A leucine on a strand near the end of the target chain, flanked by isoleucine and valine, marked the hydrophobic middle of the binding site. The target was an M16 family metallopeptidase from an unclassified Mesorhizobium, or possibly one domain of it, and the binder was an 88-residue minibinder. Every structure and binding outcome here came from computation, and none from experiment.

Target sequence: MDLRLPKPASVTSLRLAWPGVKRSAPDHFATVLMNDILGGSGMTSRLFEEVREKRGLAYHVSSELTLDKLLVTTETRSDCAAQTLSIVRDVVKQMAQQGPTGAELKAAKKHLIGTYAIDRLGSTSSIADRLLDLQIHKADVDYNQRRARSIGRVTLKQVKAAAKKLLSAEPAILVVGPPLGGKDE

Starting binder: HSGLMIVLILYRNPATGKQKKRPFDLSVDEAKKLLEALKDAEPKDLAELVKDFSPKVGEFLKAFADAFDGDPEILIDALEVIVEGDEQ

Structure prediction before any mutation:
Amino acid sequence: MDLRLPKPASVTSLRLAWPGVKRSAPDHFATVLMNDILGGSGMTSRLFEEVREKRGLAYHVSSELTLDKLLVTTETRSDCAAQTLSIVRDVVKQMAQQGPTGAELKAAKKHLIGTYAIDRLGSTSSIADRLLDLQIHKADVDYNQRRARSIGRVTLKQVKAAAKKLLSAEPAILVVGPPLGGKDE
Amino acid sequence: HSGLMIVLILYRNPATGKQKKRPFDLSVDEAKKLLEALKDAEPKDLAELVKDFSPKVGEFLKAFADAFDGDPEILIDALEVIVEGDEQ
């Protein structure tokens, strides 16, 4: 009922990128937790809540932390693209300025400790590395235990500091679609 | 006829710290050619692709490479959604 609109004339792709953090950095896991809360946890993330659940502006919106960047990805109707961009920027700005709540951090720890990191190999094809699957499987179990302990030790203060550090920078913004109208200036 | 417009908003001019908005106007045909070139390129520097396109597209590719660390998958994914969705 709510989305029985005529086929939209066009769709706009949005990509926003912030600097990343090296895996060896002392704030790596704080950044991983921040990303999960921001846009990595699917339907429980802030981006999903504000863009999709509350406003229906996009079917998919997420954030992904890679080796070099944090990338926000969404597609939206072109006549909503300026609004969608504004909401995304506001959500990220609020995370940078205020950080998560204690409840959000607790949920993110439970989520990330309870899941596998099944395909986060670097910039190369991960398939070639899977040929040693038996040895990789044992190493993955040991890694997951160490990862879980490291995630568990992260404090709210550390996540707030990581969010401010990373997300206070201006993002790179790619817009593919018709000209953005409205008041994004 | 209508064109596809790609608006690239660059974060900061290093000298001024200002965010720059760099709109680039691409036709649907230009976007399709760009997408195919990006997908056909074996691990290929975006700078080499500049030679195959108009100065306008070349300028966009350089700006994109600077802003997104030369990661062509971001551009491929964004274009695919639009080009394939526009097939209708």

That leucine, target Leu174, lay against binder Phe60 and Phe68 in helix 3, while binder helix 4 crossed the strands bearing target Arg15, Leu71 and Glu75. Each mutant carried substitutions in the binder and was compared with the baseline, the best design up to that point.

The first mutant was Phe64Ala/Phe68Val/Ile74Val. Phe64 had grazed target Leu174, Phe68 had covered target Ala17 and Ala172 through Leu174, and Ile74 in helix 4 had rested on target Arg15, Lys69 and Leu71. With these substitutions, the binder was predicted to grip the target far worse. No reliable pose emerged, perhaps because the smaller side chains left too little hydrophobic surface.

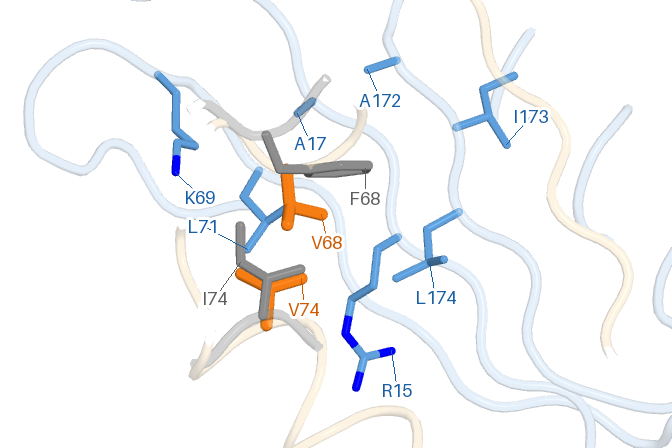
Phe68Val and Ile74Val near target Arg15, Ala17, Leu71 and Leu174, with old side chains gray, new ones orange and target residues blue. In every panel, a dashed line is a polar contact in that particular model; some don't hold up in repeat predictions, and the text doesn't count them.

Phe68Ile/Ile74Met altered the same contacts around target Ala17 and Leu71. The change greatly decreased predicted affinity. Met74 reached target Leu174, but Ile68 gave up the ring's packing and made only a backbone hydrogen bond to target Lys69. A branched side chain probably could not cover the patch as a flat ring had.

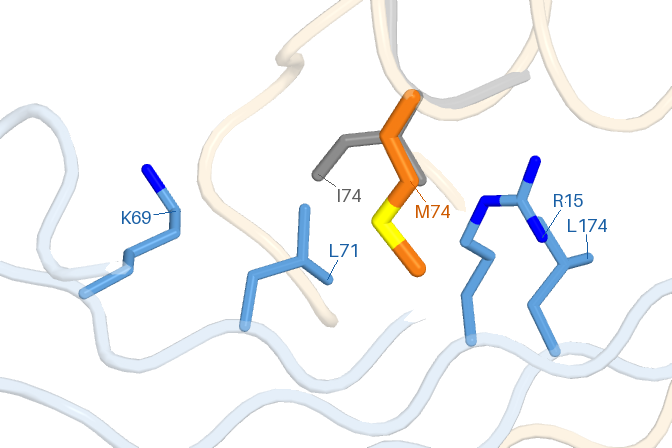
Ile74Met among target Arg15, Lys69, Leu71 and Leu174.

In Arg12Lys/Phe60Leu/Leu79Asn, Arg12 of strand 1 had leaned on target Glu170, Phe60 on target Leu174, and Leu79 of helix 4 lightly on target Val176. The substitutions appeared to impair modelled binding severely. The binder could not be placed with confidence, and a polar asparagine in place of leucine may have disturbed its fold.

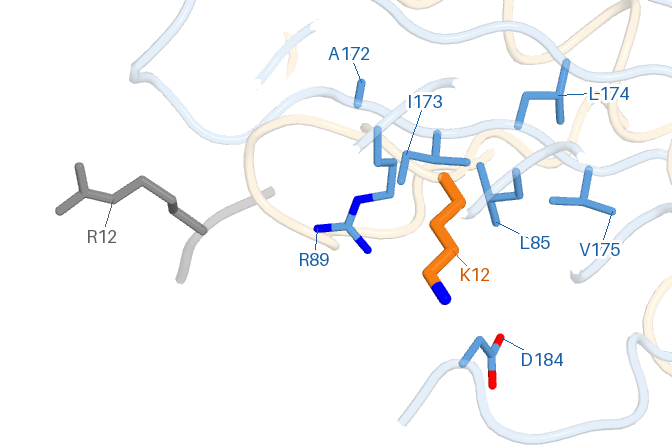
Arg12Lys, laid onto the baseline pose, near target Arg89, Ile173 and Asp184.

Val7Phe/Ala67Trp/Phe68Leu combined replacement of the Phe68 ring with changes at Val7, which had skimmed target Leu174 and Val175, and Ala67, which had skimmed target Ala172. The predicted grip was far worse. Phe7 formed a backbone hydrogen bond with target Val175, Trp67 covered target Ala17 and Ala172, and Leu68 moved to target Lys69, which lost its salt bridge to binder Asp71. Rings added elsewhere apparently did not make up for the one removed.

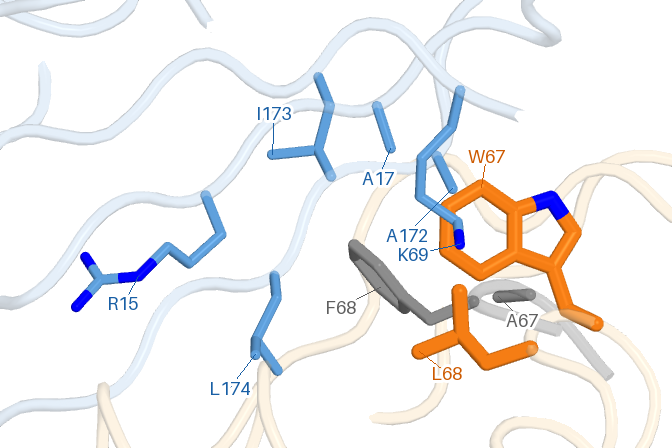
Phe68Leu and Ala67Trp beside target Ala17, Lys69 and Ala172.

Leu4Arg/Gln19Trp replaced a loop residue that had brushed target Gly177 and a strand 2 residue loosely touching target Arg89, Glu170, Pro171 and Ile173. The change increased predicted affinity and became the baseline. Neither new side chain held a steady contact, but the pose shifted: binder Val7 paired its backbone with target Gly177, and binder Leu8 met target Val176. The benefit was probably indirect, through the placement of strand 1.

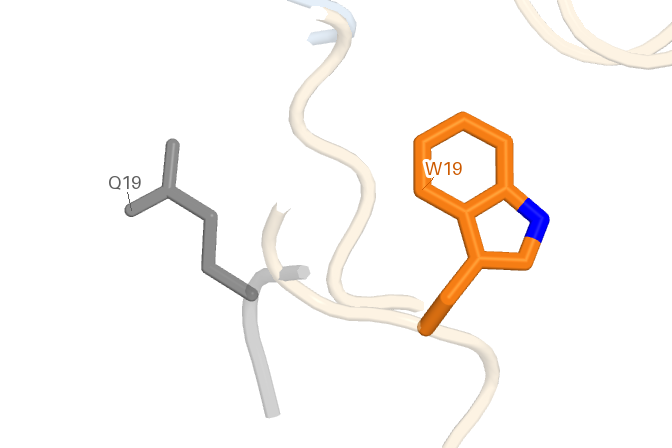
Gln19Trp, with the old binder laid onto the new pose and no target residue close enough to draw.

In Ala67Ile/Asp77Val/Ile82Pro, Ala67 and Asp77 had lightly touched target Ala172 and Arg15, respectively, while Ile82 had packed against target Val11, Thr12 and Val176. These substitutions appeared to impair computed binding greatly. No dependable pose remained, plausibly because proline, lacking an amide hydrogen, disrupted helix 4 where it met the target.

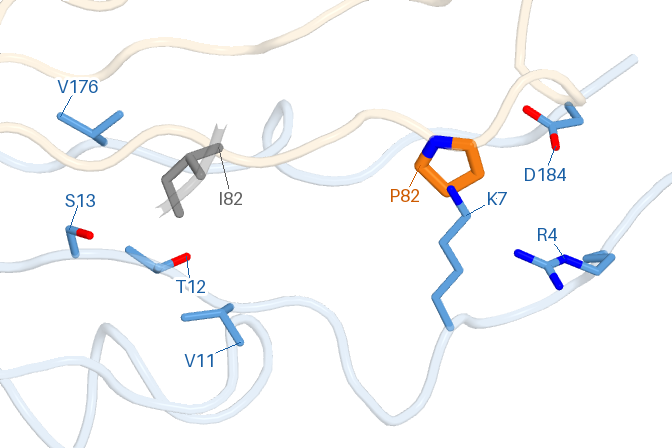
Ile82Pro, laid onto the baseline pose, near target Val11, Thr12 and Val176.

Leu10Ile/Val81Lys/Gly85Asp changed Leu10 in strand 1, which had lain on target Leu174, and two helix 4 residues, Val81 against target Glu75 and Gly85 without a steady partner. This mutant was predicted to grip better and became the baseline. The pose shifted again, pairing the backbones of binder Ile10 and Ile6 with target Ile173 and Gly177, while Lys81 hydrogen-bonded to the backbone of target Val11. Isoleucine favors strands and may have helped the pairing, although no substitution was tested alone.

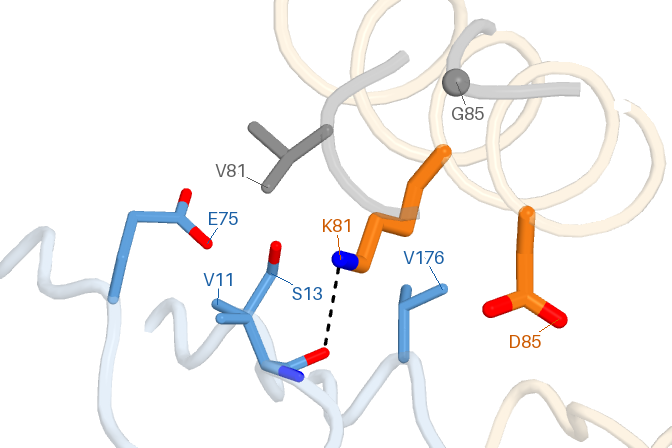
Val81Lys and Gly85Asp with target Val11, Ser13, Glu75 and Val176.

Ile74Val/Ala78Trp/Lys81Pro lay wholly in helix 4. Ile74 had touched target Leu71, Ala78 had grazed target Leu174 and Val176, and Lys81 had reached target Val11 and Val176. Predicted affinity fell sharply, and no trustworthy pose was found. Crowding by tryptophan or distortion by proline could each have been responsible.

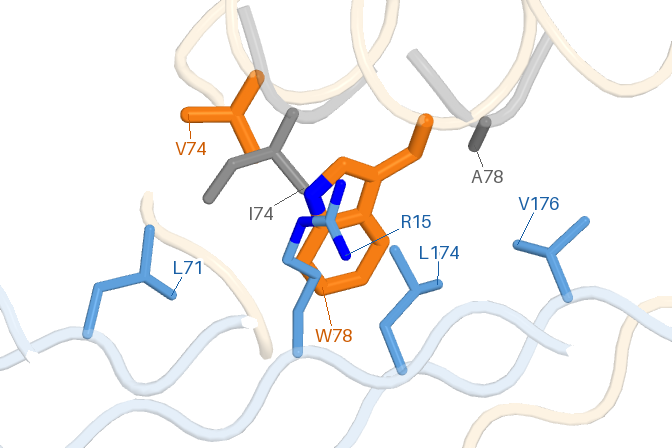
Ala78Trp and Ile74Val, laid onto the baseline pose, near target Arg15, Leu71, Leu174 and Val176.

In Val7Ile/Ala65Ile/Pro72Lys, only Val7 had held a steady contact, with target Val176. The substitutions appeared to improve modelled binding, and all were carried into the baseline. Ile7 spanned target Leu174 and Val176, binder Phe64 settled on target Leu174, and binder Lys81 formed a salt bridge with target Glu75. The extra carbon at position 7 probably filled out the hydrophobic contact, though Ile65 and Lys72 could have acted indirectly through their helices.

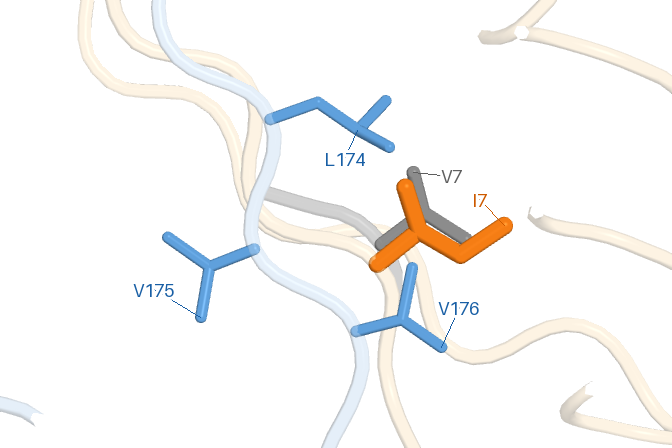
Val7Ile against target Leu174, Val175 and Val176.

In Leu8Val/Asp69Phe/Asp71His, Leu8 had held target Val175 by both backbone and side chain. Both loop aspartates had sat near target Asp68, with binder Asp71 salt-bridged to target Lys69. The predicted grip was worse. Val8 kept only the backbone bond, and His71 hydrogen-bonded to target Lys69. Losing the packing and salt bridge may have outweighed any relief of charge repulsion.

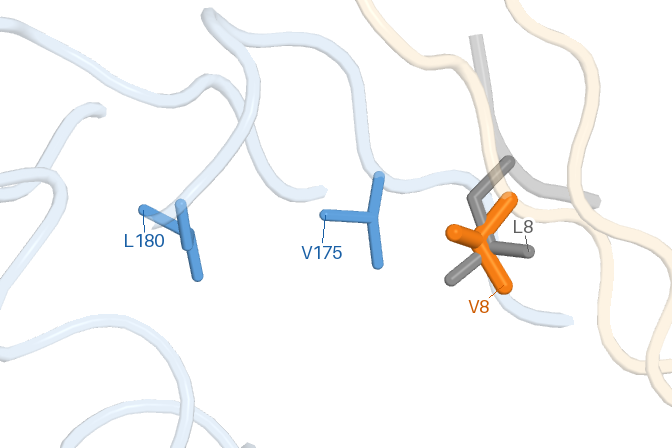
Leu8Val beside target Val175 and Leu180.

Asp25Glu/Ala37Thr affected a loop and helix 1, at positions without steady target contacts. Predicted affinity was essentially unaltered, and the baseline stayed. The new residues also remained off the interface, which probably explained the tolerance.

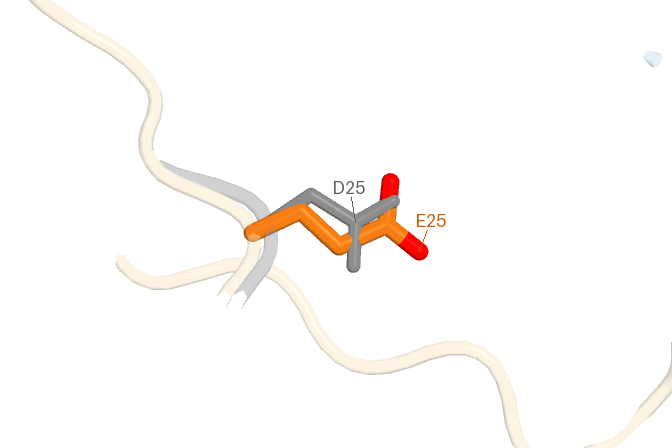
Asp25Glu, with no target residue close enough to draw.

Arg4Ile/Leu8Met/Tyr11Phe replaced Leu8, the partner of target Val175, along with Arg4, which had skimmed target Gly177 through Pro179, and Tyr11, which had skimmed target Ala172. The set appeared to impair computed binding. In a shifted pose, Phe11 met target Ile173, but Met8 lost the backbone bond and most of the packing. Flexible methionine may have anchored the strand less well.

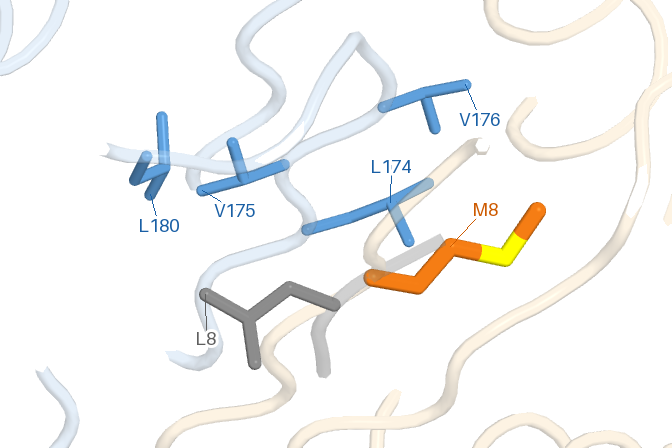
Leu8Met near target Leu174, Val175, Val176 and Leu180.

In Asp69Met/Lys81Pro/Gln88Glu, Asp69 had lain near target Asp68, Lys81 had touched target Ser13 and paired with target Glu75, and Gln88 had been free. The binder was predicted to grip worse. Met69 rested on target Lys69, and Pro81 touched target Glu75 without a salt bridge. Both mutants containing Pro81 thus fared poorly, consistent with a need for a regular helix.

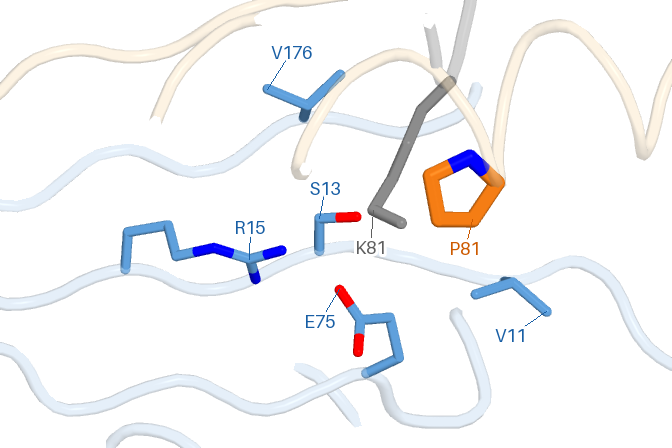
Lys81Pro near target Ser13, Arg15 and Glu75.

Arg4Lys/Met5Ile/Ile6Val altered the approach to strand 1. Arg4 had brushed the target's Pro179 loop, Met5 had covered target Val176 and Gly177, and Ile6 had engaged target Gly177 and Pro179. Predicted affinity scarcely changed, so the baseline was retained. Ile5 loosened, but Lys4 reached target Pro179, and Val6 kept the backbone bond while adding target Pro178. Gains and losses presumably balanced.

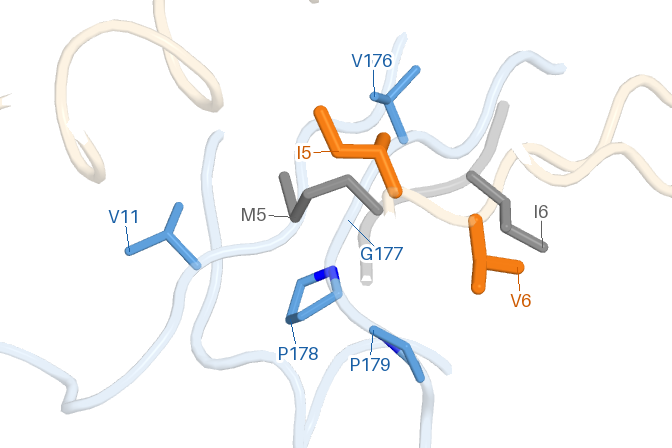
Ile6Val and Met5Ile along target Val176, Gly177, Pro178 and Pro179.

Met5Phe/Leu8Lys/Asp71Phe replaced the partners of target Val176 and Gly177, of target Val175, and of target Lys69, respectively. It appeared to impair modelled binding severely. Phe5 retained only target Gly177, Lys8 kept only its backbone bond, and Phe71 moved to target Thr66. A charged side chain probably suited the nonpolar valine poorly, although the other substitutions may have contributed.

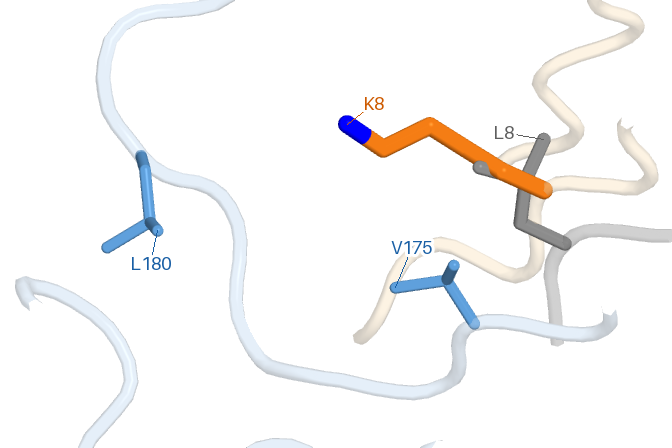
Leu8Lys beside target Val175 and Leu180.

In Met5Val/Ile10Met/Phe68Trp, Met5 had lain on target Val176 and Gly177, Ile10 had paired with target Ile173, and Phe68 had occupied the target's Ala17 patch. The predicted grip weakened. Val5 loosened, Met10 preserved the pairing, and Trp68 spread onto target Arg15 and Leu16. Binder Ile7 and Phe64 left target Leu174, suggesting that the larger ring may have displaced its neighbors.

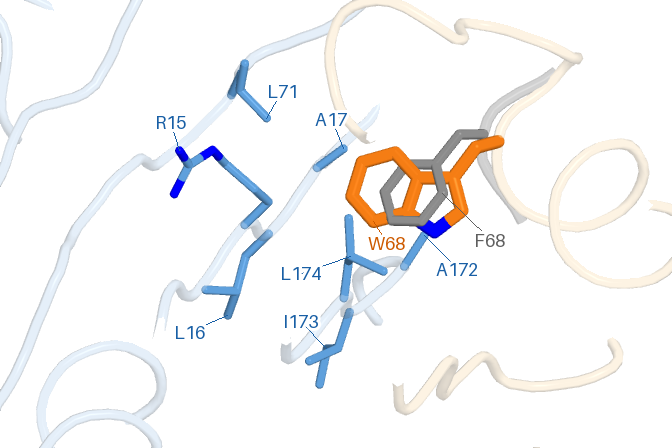
Phe68Trp among target Arg15, Leu16, Ala17, Ala172 and Leu174.

In Ile6Val/Glu42Asp/Leu49Val, only Ile6 had engaged the target, at Gly177 and Pro179. The change left predicted affinity about the same and was not kept. Val6 maintained both contacts, as might be expected where much of the interaction ran through the backbone.

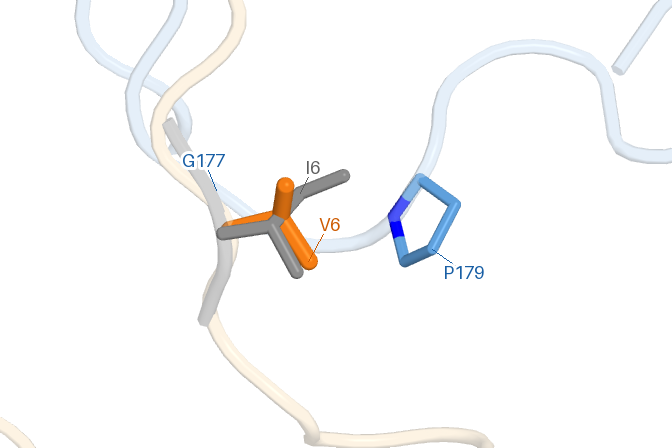
Ile6Val beside target Gly177 and Pro179.

Val28Leu/Val83Ile changed residues in helices 1 and 4 that had no lasting target contact. The pair appeared to impair computed binding. Neither new residue engaged the target, yet binder Ile7 and Phe64 lost target Leu174. The contacts did not reveal why.

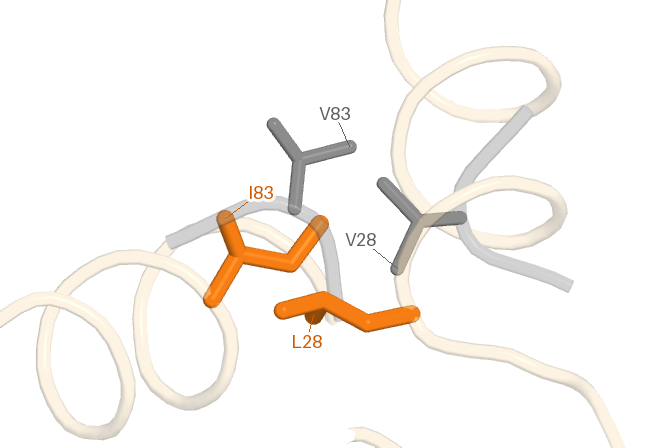
Val28Leu and Val83Ile, with no target residue close enough to draw.

The best design therefore combined Leu4Arg/Gln19Trp, Leu10Ile/Val81Lys/Gly85Asp and Val7Ile/Ala65Ile/Pro72Lys. It was predicted to bind far better than the starting binder, with a confidently modelled interface.

Final binder: HSGRMIILIIYRNPATGKWKKRPFDLSVDEAKKLLEALKDAEPKDLAELVKDFSPKVGEFLKAFIDAFDGDKEILIDALEKIVEDDEQ

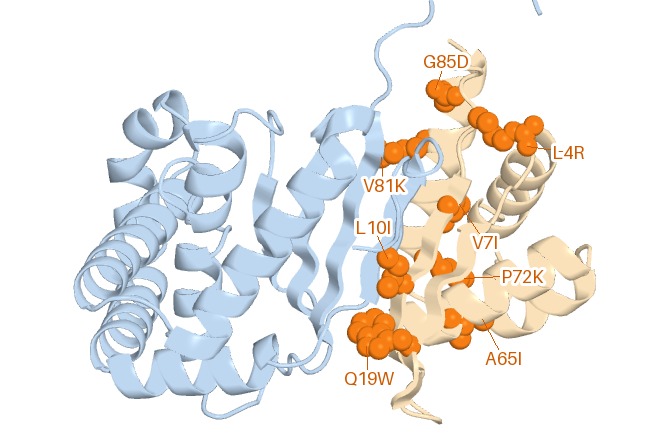
The whole final complex, with the target pale blue, the binder pale orange and side chains that differ from the start as orange spheres.

The predictions favored a binder that laid a strand alongside the target's, with the backbones of binder positions 6, 8 and 10 bonded to target Gly177, Val175 and Ile173. Position 6 accepted isoleucine or valine, and the best design had isoleucine at 10. Leucine at 8 packed against target Val175 where valine, methionine and lysine did not. Hydrophobic side chains covered the adjoining surface: binder Met5, Ile7 and Ile82 on target Val176, binder Ile7 and Phe64 on target Leu174, and binder Ile74 on target Leu71. Phenylalanine seemed the best fit at position 68, over target Ala17, Ala172 and Leu174. Around this center, binder Asp71, Asp77 and Lys81 complemented the charges of target Lys69, Arg15 and Glu75.

The predictions disfavored aliphatic residues or tryptophan at binder position 68, replacement of Leu8 or Asp71, and proline at 81 or 82. Because these substitutions always came with others, each preference remained an inference from the mutants taken together.